How does a small antibody domain hold on to a surface that is mostly grease, with a little polarity at its edges? That is the problem posed by this site on a DUF1287 domain-containing protein from Campylobacter. The site is built largely from neighbouring strands. Isoleucines, valines and a phenylalanine offer broad apolar contact, while the strand backbones carry hydrogen-bonding groups that need partners. Around them sit a histidine, asparagines, an aspartate and a lysine. A binder has to cover the grease without stranding polar groups against it.

Our binder was a nanobody, a single antibody domain. No protein in this talk was made or tested: the structures are models, and every gain or loss in binding is a prediction.

Target: MKKAYKNIDNRLVFNIATYVQCTEFDVSDDTFLPGDIVTWMLPRNLPHIGVISDKFEGQTPLVIHNIGSGVQEENILYNYKITGHFRLK

Starting nanobody: QVQLQESGGGLVQAGGSLRLSCAASAASDEIILMGWYRQAPGKERAAAAAANLLGDTEAADSVKGRFTISRDNAKNTVYLQMNSLKPEDTAVYYCAARLLSNPFAVYWGQGTQVTVSS

Computed backbone of the complex, before any changes:
């Protein structure tokens, strides 16, 4: 009885996360769709991650990312070396 | 980690309305997308409507003009106003969230049944 209540309580408290299948694109691929995940290497070998927006500045999509002071939507896609490009299925 | 709490599902007559709510326990500046997916019997789960952190919204073509999503960042809550409901809107509706800290994962609510009778 106590074990059943503990298990039920745990399931009710936490939502289930799924890691969805994704397509990994070559870093030389220049086709970015909204919702794509991009990773960069910033100066001093700092990894960075962001998500492609559906908004553009010119022909370049904006990126939703966190700069330490909050989430921003900025034109930074090509400002640093892209190290990864992924799309969820 | 995030906790998602859904409410508002039920049985409604065709032409009627329902409002779904989903409250999240994560900070609003970490939740880059909150939205609603739906899964009708025998169908794959499909996006219905979503709102990003910056106030942009999208809706599937099949529900545009009938479903309106809104997001209250102060409460980490998303709402789905469903109007002019049709029997084909019958589905389990799942609240979903993507976090910037782990964008390879989708966090799901437990789902709420919406049934539209003719």
């Amino acid at each position: 009885m106590k074990k059943a209540y503990k298990n039920i309580d745990n399931r009710l408290v936490f939502n289930i996360a799924t890691y969805v299948q994704c397509t990994e694109f070559d870093v030389s691929d220049d086709t970015f769709l909204p919702g794509d995940i991009v990773t960069w290497m910033l100066p001093r070998n700092l990894p960075h991650i962001g998500v492609i927006s559906d908004k553009f500045e010119g022909q370049t999509p904006l990126v939703i990312h966190n700069i330490g002071s909050g989430v921003q939507e900025e034109n930074i896609l090509y400002n640093y070396k892209i190290t990864g490009h992924f799309r969820l299925k | 980690q995030v906790q998602l709490q859904e409410s508002g599902g039920g049985l409604v007559q065709a032409g009627g309305s329902l409002r779904l709510s989903c409250a999240a326990s994560a900070a609003s500046d970490e939740i880059i997308l909150m939205g609603w997916y739906r899964q009708a019997p025998g169908k794959e789960r499909a996006a219905a409507a979503a709102a990003n952190l910056l106030g942009d919204t999208e809706a599937a073509d099949s529900v545009k003009g009938r479903f309106t999503i809104s997001r209250d960042n102060a409460k980490n809550t998303v709402y789905l106003q469903m109007n002019s409901l049709k029997p084909e809107d019958t589905a389990v509706y799942y609240c979903a969230a993507r976090l910037l800290s782990n964008p390879f994962a989708v966090y799901w609510g437990q789902g709420t049944q919406v049934t539209v009778s003719s």

Numbering runs straight along each chain. In the starting model, the third loop of the nanobody, CDR3, did most of the work. Its Phe104 sat among the target's Tyr19, Cys22, Ile37, Ile49 and Phe86, and its Leu100 lay against target His65, Asn66 and Val71. Next to that loop, the binder's Trp108 hydrogen-bonded with target Asn15, Ile16 and Thr18. Each variant below was built on the current lead, meaning the best design up to that point.

## Variant 1: D29E and I32S

Both swaps fell in CDR1. The binder's Asp29 only grazed target Val71, while its Ile32 rested against target Val51. One swap lengthened an acid; the other replaced a greasy side chain with a small polar one.

With D29E and I32S applied, contact with the target was predicted to weaken, and the starting design remained the current lead. The model gave no dependable placement for either new side chain. Serine offers little apolar surface to a valine, which may have contributed, but the two swaps were not separated.

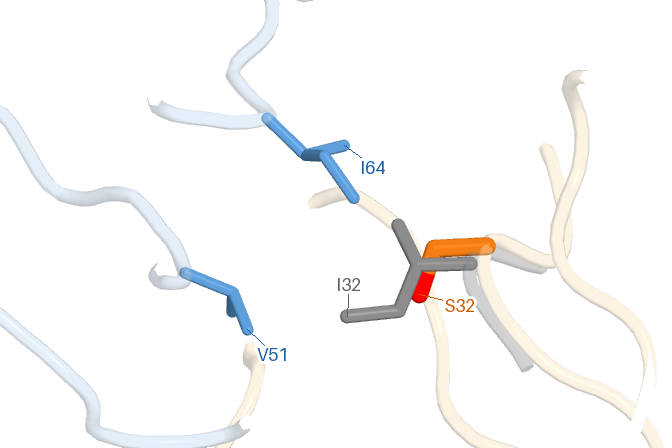
Close-up of I32S, with the old side chain in gray, the new one in orange, and the target's Val51 and Ile64 in blue. In every panel, a dashed line is a polar contact in that particular model; the text follows the consensus of the predictions, so the two can differ.

## Variant 2: D29E, E58F and V106R

D29E came round again, now with two new partners. Glu58, in CDR2, had no steady contact with the target. Val106, in CDR3, paired backbone to backbone with target Thr18, and V106R gave that position a long, charged side chain.

Once the three swaps were introduced, the predicted interaction with the target weakened, and the lead was unchanged. No reliable new contacts could be read from the model. The old contacts do not say which swap was responsible, particularly as the Thr18 pairing belonged to the backbone and not to the valine side chain.

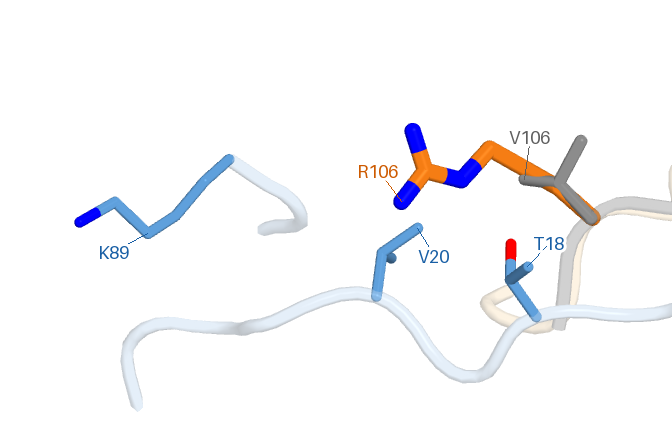
Close-up of V106R, with the target's Thr18, Val20 and Lys89.

## Variant 3: N52D, R98G and F104V

Here the large aromatic of CDR3 was in play. Phe104 touched target Tyr19, Cys22, Ile37, Ile49 and Phe86. Arg98 lay along target Leu88, and Asn52, in CDR2, had no steady contact.

Three changes were made to the binder, N52D, R98G and F104V, and the predicted outcome for binding was a decline. The current lead stayed in place. The new side chains could not be positioned with confidence. Valine is much smaller than phenylalanine, and glycine has no side chain to lay on Leu88, so lost contact area is a fair inference, though it cannot be pinned on one swap.

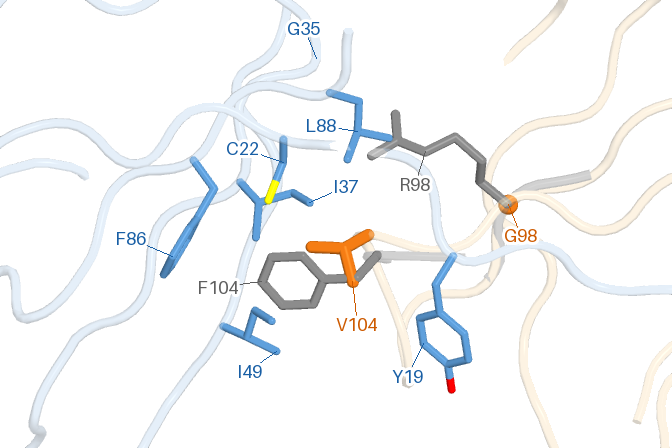
Close-up of F104V and R98G, with the target's Tyr19, Cys22, Gly35, Ile37, Ile49, Phe86 and Leu88.

## Variant 4: L53R

This was a single swap, so whatever happened belonged to it. Leu53 sat in CDR2 and made no steady contact with the target. L53R put a long, positively charged side chain there.

Predicted effect on affinity, L53R: detrimental. The lead was kept. The arginine had no trustworthy position in the model, and the old contacts do not explain the loss. One possibility is that a charge was poorly tolerated near a largely apolar surface, even at a position that was not itself holding on.

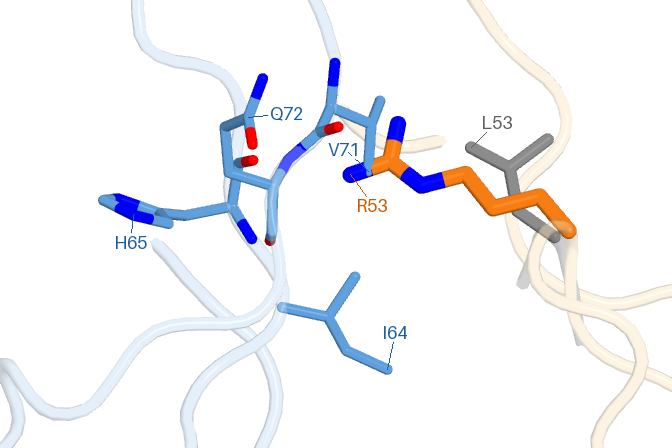
Close-up of L53R, with the target's Ile64, His65, Val71 and Gln72.

## Variant 5: L53H and V106A

Leu53 changed again, this time to histidine, which is polar and aromatic. Alongside it, V106A trimmed the CDR3 valine whose backbone paired with target Thr18.

When L53H and V106A were applied, contact with the target was expected to weaken, and the current lead survived. Neither new residue settled into a clear pose. Alanine keeps a backbone that can still pair, so the listed contacts do not account for the decline, and the two swaps cannot be told apart.

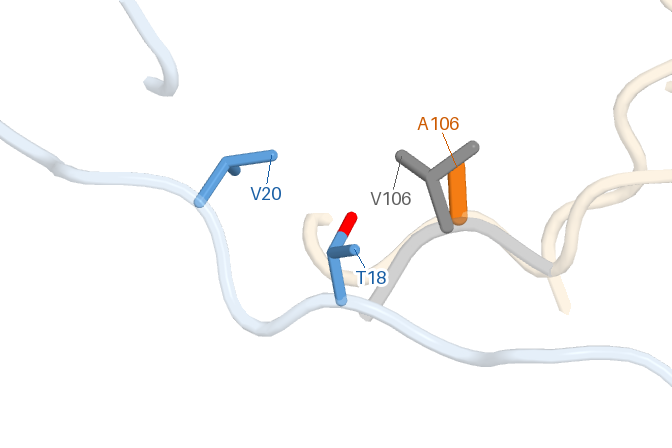
Close-up of V106A, with the target's Thr18 and Val20.

## Variant 6: N52Q, F104Y and A105G

Phe104 returned, and F104Y kept its ring while adding a hydroxyl. Next door, Ala105 touched target Tyr19, and A105G removed its methyl group. Asn52, still without a steady contact, became the slightly longer glutamine.

Once these three swaps were in, the interaction between binder and target was predicted to weaken. The lead did not change. The model left the new contacts unresolved. An extra polar group in an apolar pocket may have been unwelcome, but the loss of the alanine methyl could have mattered as well.

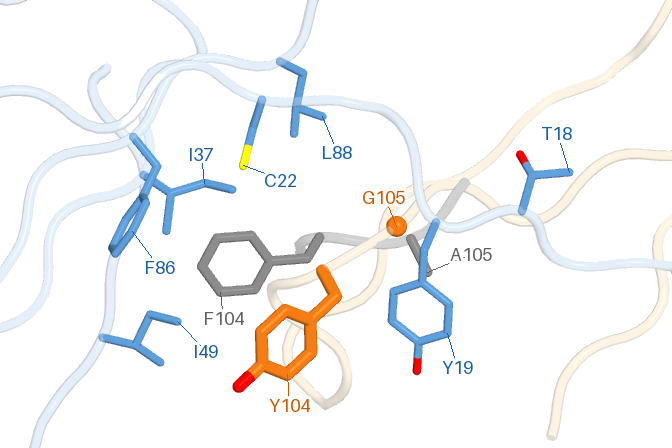
Close-up of F104Y and A105G, with the target's Thr18, Tyr19, Cys22, Ile37, Ile49, Phe86 and Leu88.

## Variant 7: L100N

Another single swap, this one at Leu100 in CDR3. That leucine lay against target His65, Asn66 and Val71. Asparagine is similar in size but carries a polar amide.

One change was made to the binder, L100N, and the predicted outcome was a decline. The lead stood. No confident set of contacts emerged for the asparagine. Since size changed little, the likelier reason is polarity: the amide gives up the apolar contact that leucine offered.

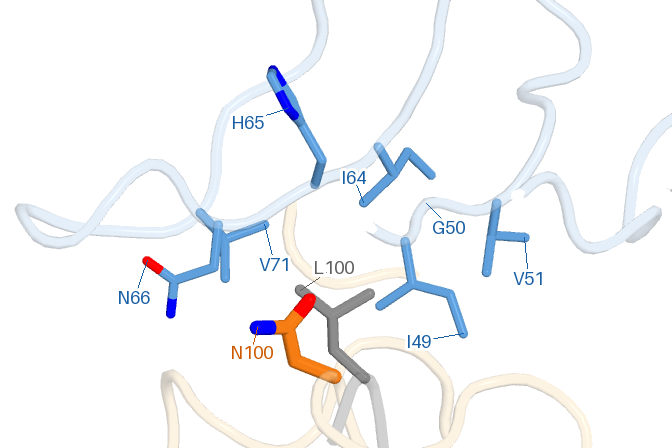
Close-up of L100N, with the target's Ile49, Gly50, Val51, Ile64, His65, Asn66 and Val71.

## Variant 8: L100A

The same leucine, with the same three target neighbours, now became alanine. This swap stayed apolar and removed bulk instead.

Predicted effect on affinity, L100A: detrimental. The current lead remained. Again, the model could not fix where the new residue sat. Taken with L100N, this suggests that Leu100 needed to be both greasy and reasonably large, because a polar side chain of similar size and a small apolar one each fell short.

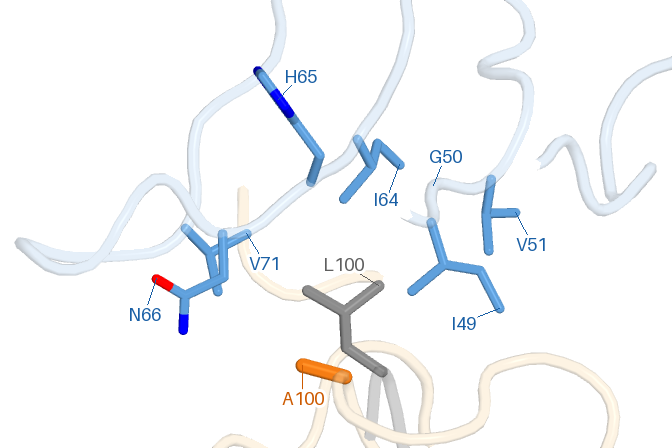
Close-up of L100A, with the target's Ile49, Gly50, Val51, Ile64, His65, Asn66 and Val71.

## Variant 9: L54Y, P103V and V106I

All three swaps kept some apolar character. Leu54, in CDR2, lay against target Glu73. Pro103, in CDR3, sat on target Ile37 and Ile49. Val106 still contributed its backbone pairing with target Thr18.

With L54Y, P103V and V106I applied, contact with the target was predicted to weaken, so the lead was retained. The new side chains had no secure placement. The contacts do not explain this one: grease was exchanged largely for grease, and the three effects are tangled together.

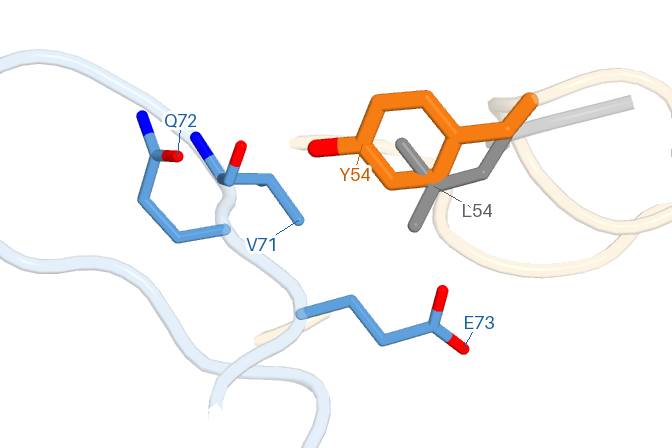
Close-up of L54Y, with the target's Val71, Gln72 and Glu73.

## Variant 10: P103I

Now position 103 changed alone. Pro103 touched target Ile37 and Ile49, and isoleucine is an apolar residue with a more flexible backbone.

Once P103I was introduced, the predicted interaction weakened, and the lead held. The isoleucine did not find a well-defined pose. Apolar character alone was evidently not enough at this position, at least in this version of the binder. The loss of proline's rigidity may have played a part, but the contacts do not show it.

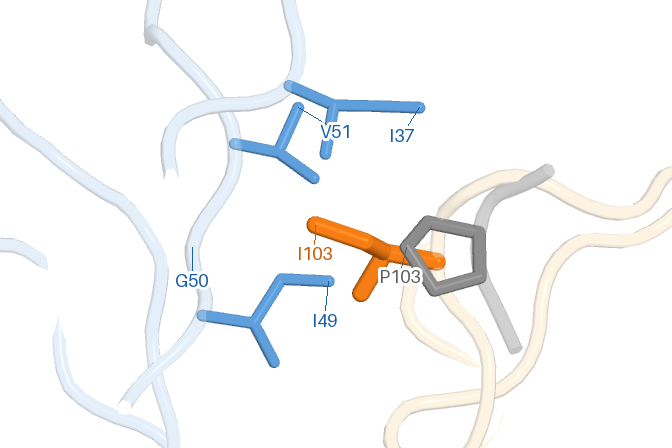
Close-up of P103I, with the target's Ile37, Ile49, Gly50 and Val51.

## Variant 11: S101D and Y107F

Both swaps were in CDR3. Ser101 had no steady target contact, and S101D gave it a negative charge. Tyr107 lay against target Ala17, and Y107F simply removed its hydroxyl.

Two changes were made to the binder, S101D and Y107F, and the predicted outcome was an improvement. This variant became the current lead.

The whole pose shifted. Phe107 now rested on target Phe14 and Ile16, while Asp101 only brushed Ile49. Elsewhere, the binder's Asp29 gained a hydrogen bond to target Asn66, Leu54 reached Pro34, and Leu100 reached Gly50. In exchange, Gln3 lost its hydrogen bond to the backbone of Val13, and Leu4 lost its contacts with Asn15. A ring without a hydroxyl suits apolar neighbours, but S101D arrived at the same time, so the credit is shared.

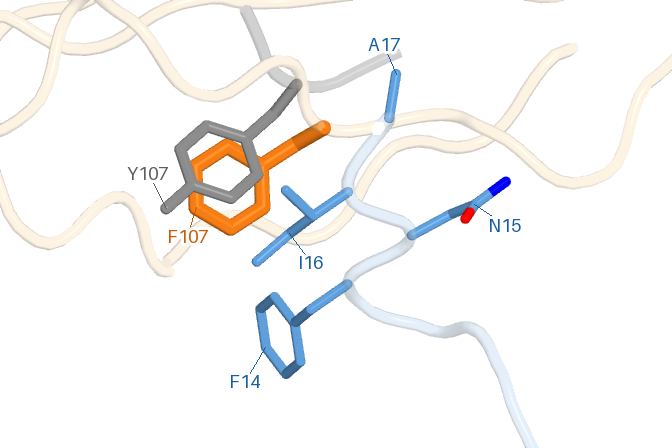
Close-up of Y107F, with the target's Phe14, Asn15, Ile16 and Ala17.

## Variant 12: L54D, P103S and F107S

In the new lead, three apolar residues became polar at once. Leu54 touched target Pro34, Pro103 touched Ile37 and Ile49, and Phe107 touched Phe14 and Ile16.

Predicted effect on affinity, L54D with P103S and F107S: strongly detrimental. The lead from variant 11 was kept. None of the replacements could be placed reliably. An acid and two small hydroxyl side chains are poor substitutes for grease against prolines, isoleucines and phenylalanine, which probably explains much of the large loss, though not how it divides among them.

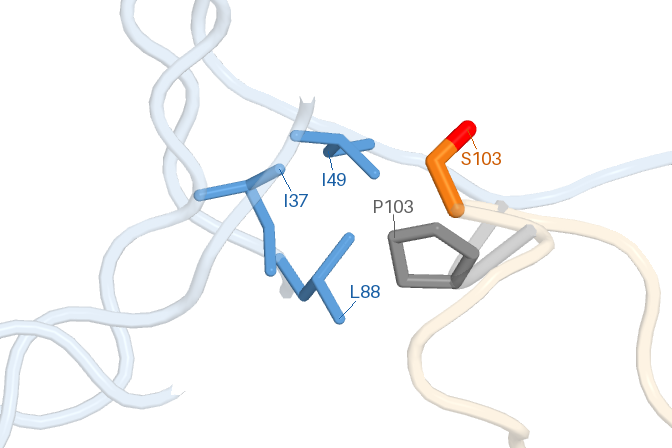
Close-up of P103S, with the target's Ile37, Ile49 and Leu88.

## Variant 13: L100Q and F104L

Two main CDR3 side chains changed together. Leu100 now sat against target Gly50 and His65, and Phe104 against Phe86. L100Q brought in a polar amide, while F104L stayed apolar but gave up the aromatic ring.

When both were applied, contact with the target was predicted to weaken greatly. The current lead stayed. The model offered no firm contacts for either newcomer. Polarity at position 100 is a plausible cause, in keeping with L100N, but the loss of the ring opposite Phe86 may have added to it.

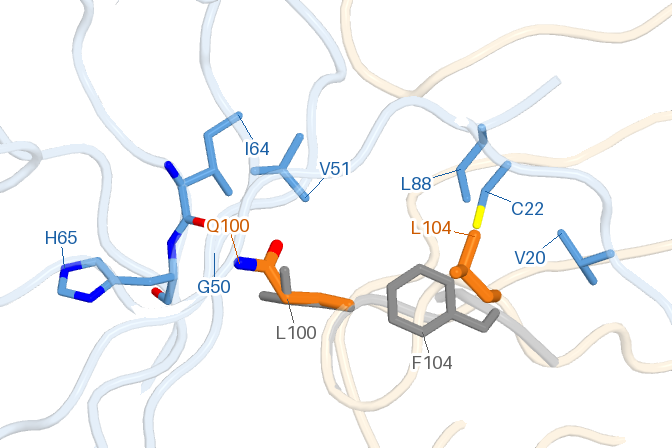
Close-up of F104L and L100Q, with the target's Val20, Cys22, Gly50, Val51, Ile64, His65 and Leu88.

## Variant 14: E30D

A very small change followed. Glu30, in CDR1, did no more than graze target Val71. E30D kept the negative charge and shortened the side chain.

Once E30D was introduced, the interaction was predicted to weaken, and the lead was unchanged. The aspartate had no well-supported position. So slight a contact does not explain a plain loss, and the reason remains open.

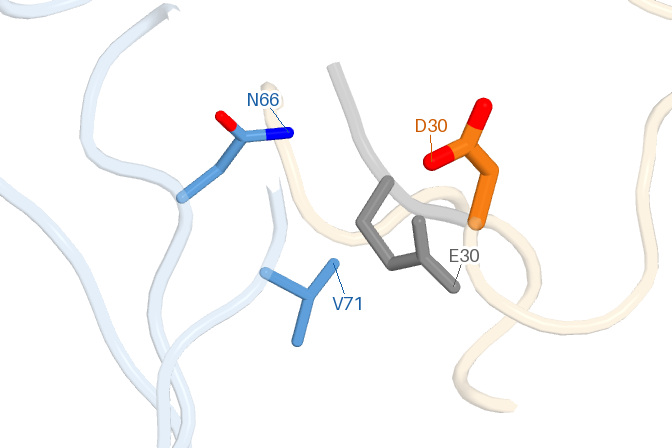
Close-up of E30D, with the target's Asn66 and Val71.

## Variant 15: L100A and F104Q

The same CDR3 pair changed again. L100A cut back the side chain facing target Gly50 and His65. F104Q replaced the ring against target Phe86 with a polar amide.

Two changes were made to the binder, L100A and F104Q, and the predicted outcome was a severe decline. The lead held its place. Once more, the new contacts could not be defined. Lost bulk at one position and added polarity at the other both run against an apolar surface, and either or both could have been responsible.

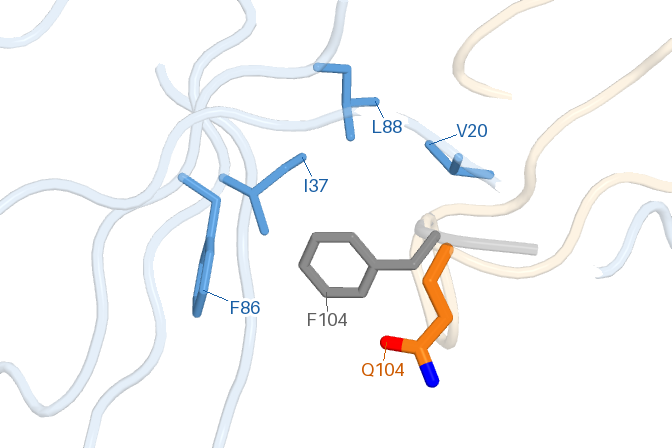
Close-up of F104Q, with the target's Val20, Ile37, Phe86 and Leu88.

## Variant 16: I32P, L100Y and P103S

Ile32 rested on target Val51, Leu100 on Gly50 and His65, and Pro103 on Ile37 and Ile49. The swaps put a rigid proline in CDR1, a larger aromatic at 100 and a small polar residue at 103.

Predicted effect on affinity, I32P with L100Y and P103S: strongly detrimental. The current lead remained. No dependable pose came out for the three. Tyrosine has bulk but also a hydroxyl and a different shape, so it may have fitted poorly where leucine had been. The other two swaps could equally have done the damage.

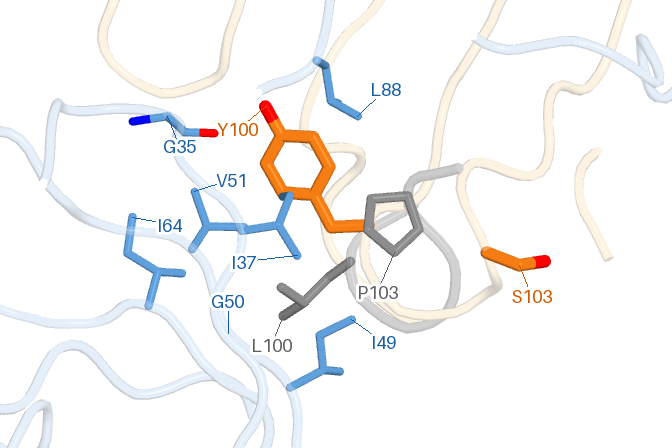
Close-up of L100Y and P103S, with the target's Gly35, Ile37, Ile49, Gly50, Val51, Ile64 and Leu88.

## Variant 17: A105L

A single swap in CDR3. In the current lead, Ala105 only skimmed target Ile16 and Val20. A105L enlarged it while keeping it apolar.

With A105L applied, contact with the target was predicted to strengthen, and this variant became the current lead.

The pose moved again. Leu105 lay against target Tyr5, Ala17, Thr18 and Tyr19. The binder's Arg98 gained a hydrogen bond to the backbone of Lys89, Asn102 gained one to Tyr19, and Phe104 regained contact with Tyr19. The likely reason is size: leucine has more apolar surface to offer than alanine.

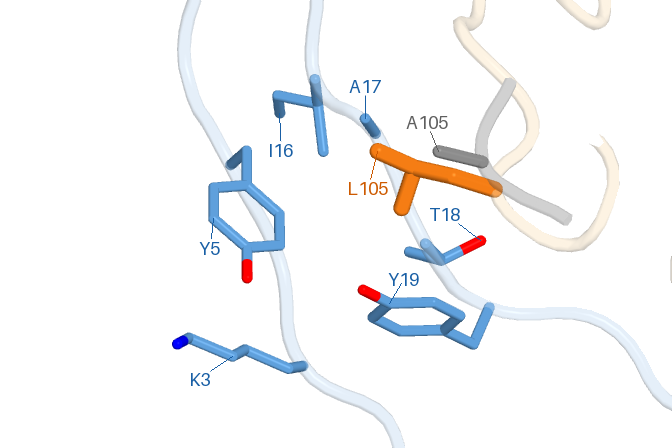
Close-up of A105L, with the target's Lys3, Tyr5, Ile16, Ala17, Thr18 and Tyr19.

## Variant 18: E30I, P103F and V106R

Glu30 still only grazed target Val71. Pro103 touched Ile37, Ile49 and Leu88. Val106 paired through its backbone with Thr18 and touched Val20. The swaps exchanged a charge for grease, a proline for a large aromatic, and a valine for arginine, which had appeared before in variant 2.

Once the three were introduced, the predicted interaction strengthened, and this variant took over as the current lead.

Ile30 now lay on target His65 and Val71. Phe103 reached Cys22, Ile37, Ile49 and Phe86. Arg106 kept both of the valine's contacts. Ile32 moved from Val51 to Ile37 and Leu88, and Arg98 gave up its hydrogen bond to Lys89 while gaining contact with Val20. Added apolar surface at 30 and 103 is the likely reason, though the swaps were never separated.

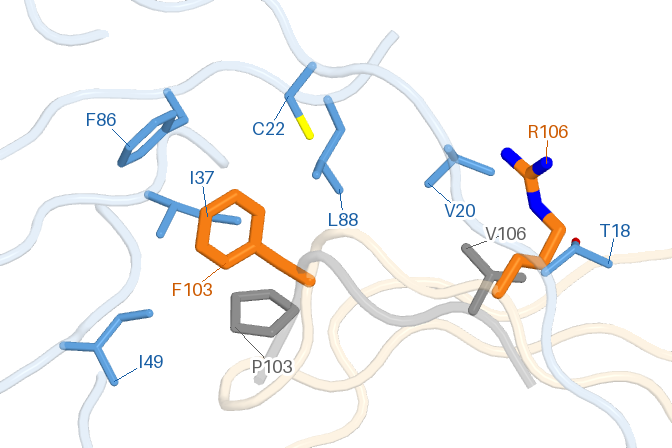
Close-up of P103F and V106R, with the target's Thr18, Val20, Cys22, Ile37, Ile49, Phe86 and Leu88.

## Variant 19: S28F, D29E and R98N

Ser28 had no steady contact. Asp29 hydrogen-bonded to target Asn66, and Arg98 lay against Val20 and Leu88. The swaps brought in an aromatic, a longer acid and a shorter, uncharged polar side chain.

Three changes were made to the binder, S28F, D29E and R98N, and the prediction was essentially no change in binding. The lead from variant 18 was kept.

The backbone of Phe28 now hydrogen-bonded to Asn66, while Glu29 had no steady contact. Asn98 kept Leu88 but not Val20. Ile30 gained Ile64, while Leu54, Phe103 and Leu105 each lost a contact. Gains and losses may roughly have cancelled.

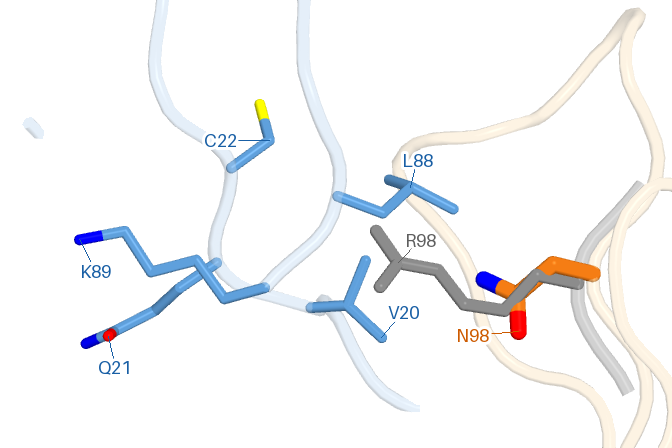
Close-up of R98N, with the target's Val20, Gln21, Cys22, Leu88 and Lys89.

## What this target wants

The overall best was therefore variant 18, carrying E30I, S101D, P103F, A105L, V106R and Y107F. It was predicted to bind far better than the starting design, with moderate confidence in its modelled interface.

Final nanobody: QVQLQESGGGLVQAGGSLRLSCAASAASDIIILMGWYRQAPGKERAAAAAANLLGDTEAADSVKGRFTISRDNAKNTVYLQMNSLKPEDTAVYYCAARLLDNFFLRFWGQGTQVTVSS

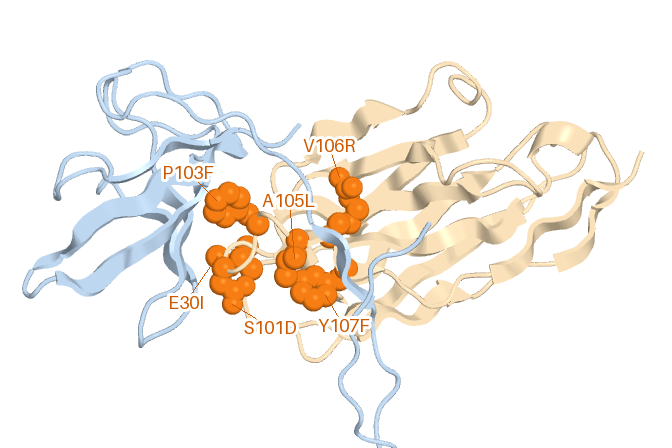
The whole final complex, with the target in pale blue, the binder in pale orange, and the side chains that differ from the start as orange spheres.

The predictions favor a greasy CDR3 with a well-matched backbone. Position 100 gives the firmest lesson: keep leucine. Asparagine and alanine each lost ground alone, and glutamine, alanine and tyrosine appeared in combinations that fell much further. In the final model, Leu100 covered target Ile37, Ile49, Gly50 and Val51. Position 105 favors a larger apolar side chain, since A105L helped by itself.

Position 104 appears to want phenylalanine. Valine, tyrosine, leucine and glutamine all came with losses, though always in company. Position 103 is subtler: isoleucine failed alone, yet phenylalanine belonged to a successful set, so a broad aromatic may suit target Ile37, Ile49 and Phe86 better than just any apolar residue. Phenylalanine at 107 also arrived with a gain, and serine there with a large loss, both in combination.

Around this core, an apolar residue at 30 looks promising but was not isolated, and the leucines at 53 and 54 and the isoleucine at 32 are best left apolar. Position 106 depends on context: arginine accompanied a loss early and a gain later, while its backbone kept pairing with target Thr18. Trp108, never altered, held its hydrogen bonds to Asn15, Ile16 and Thr18 and is worth preserving. Polar contacts at the rim, such as Asp29 with Asn66, seem more replaceable.

What to avoid, then, is small or polar side chains where the loop meets the grease, and a charge at position 53.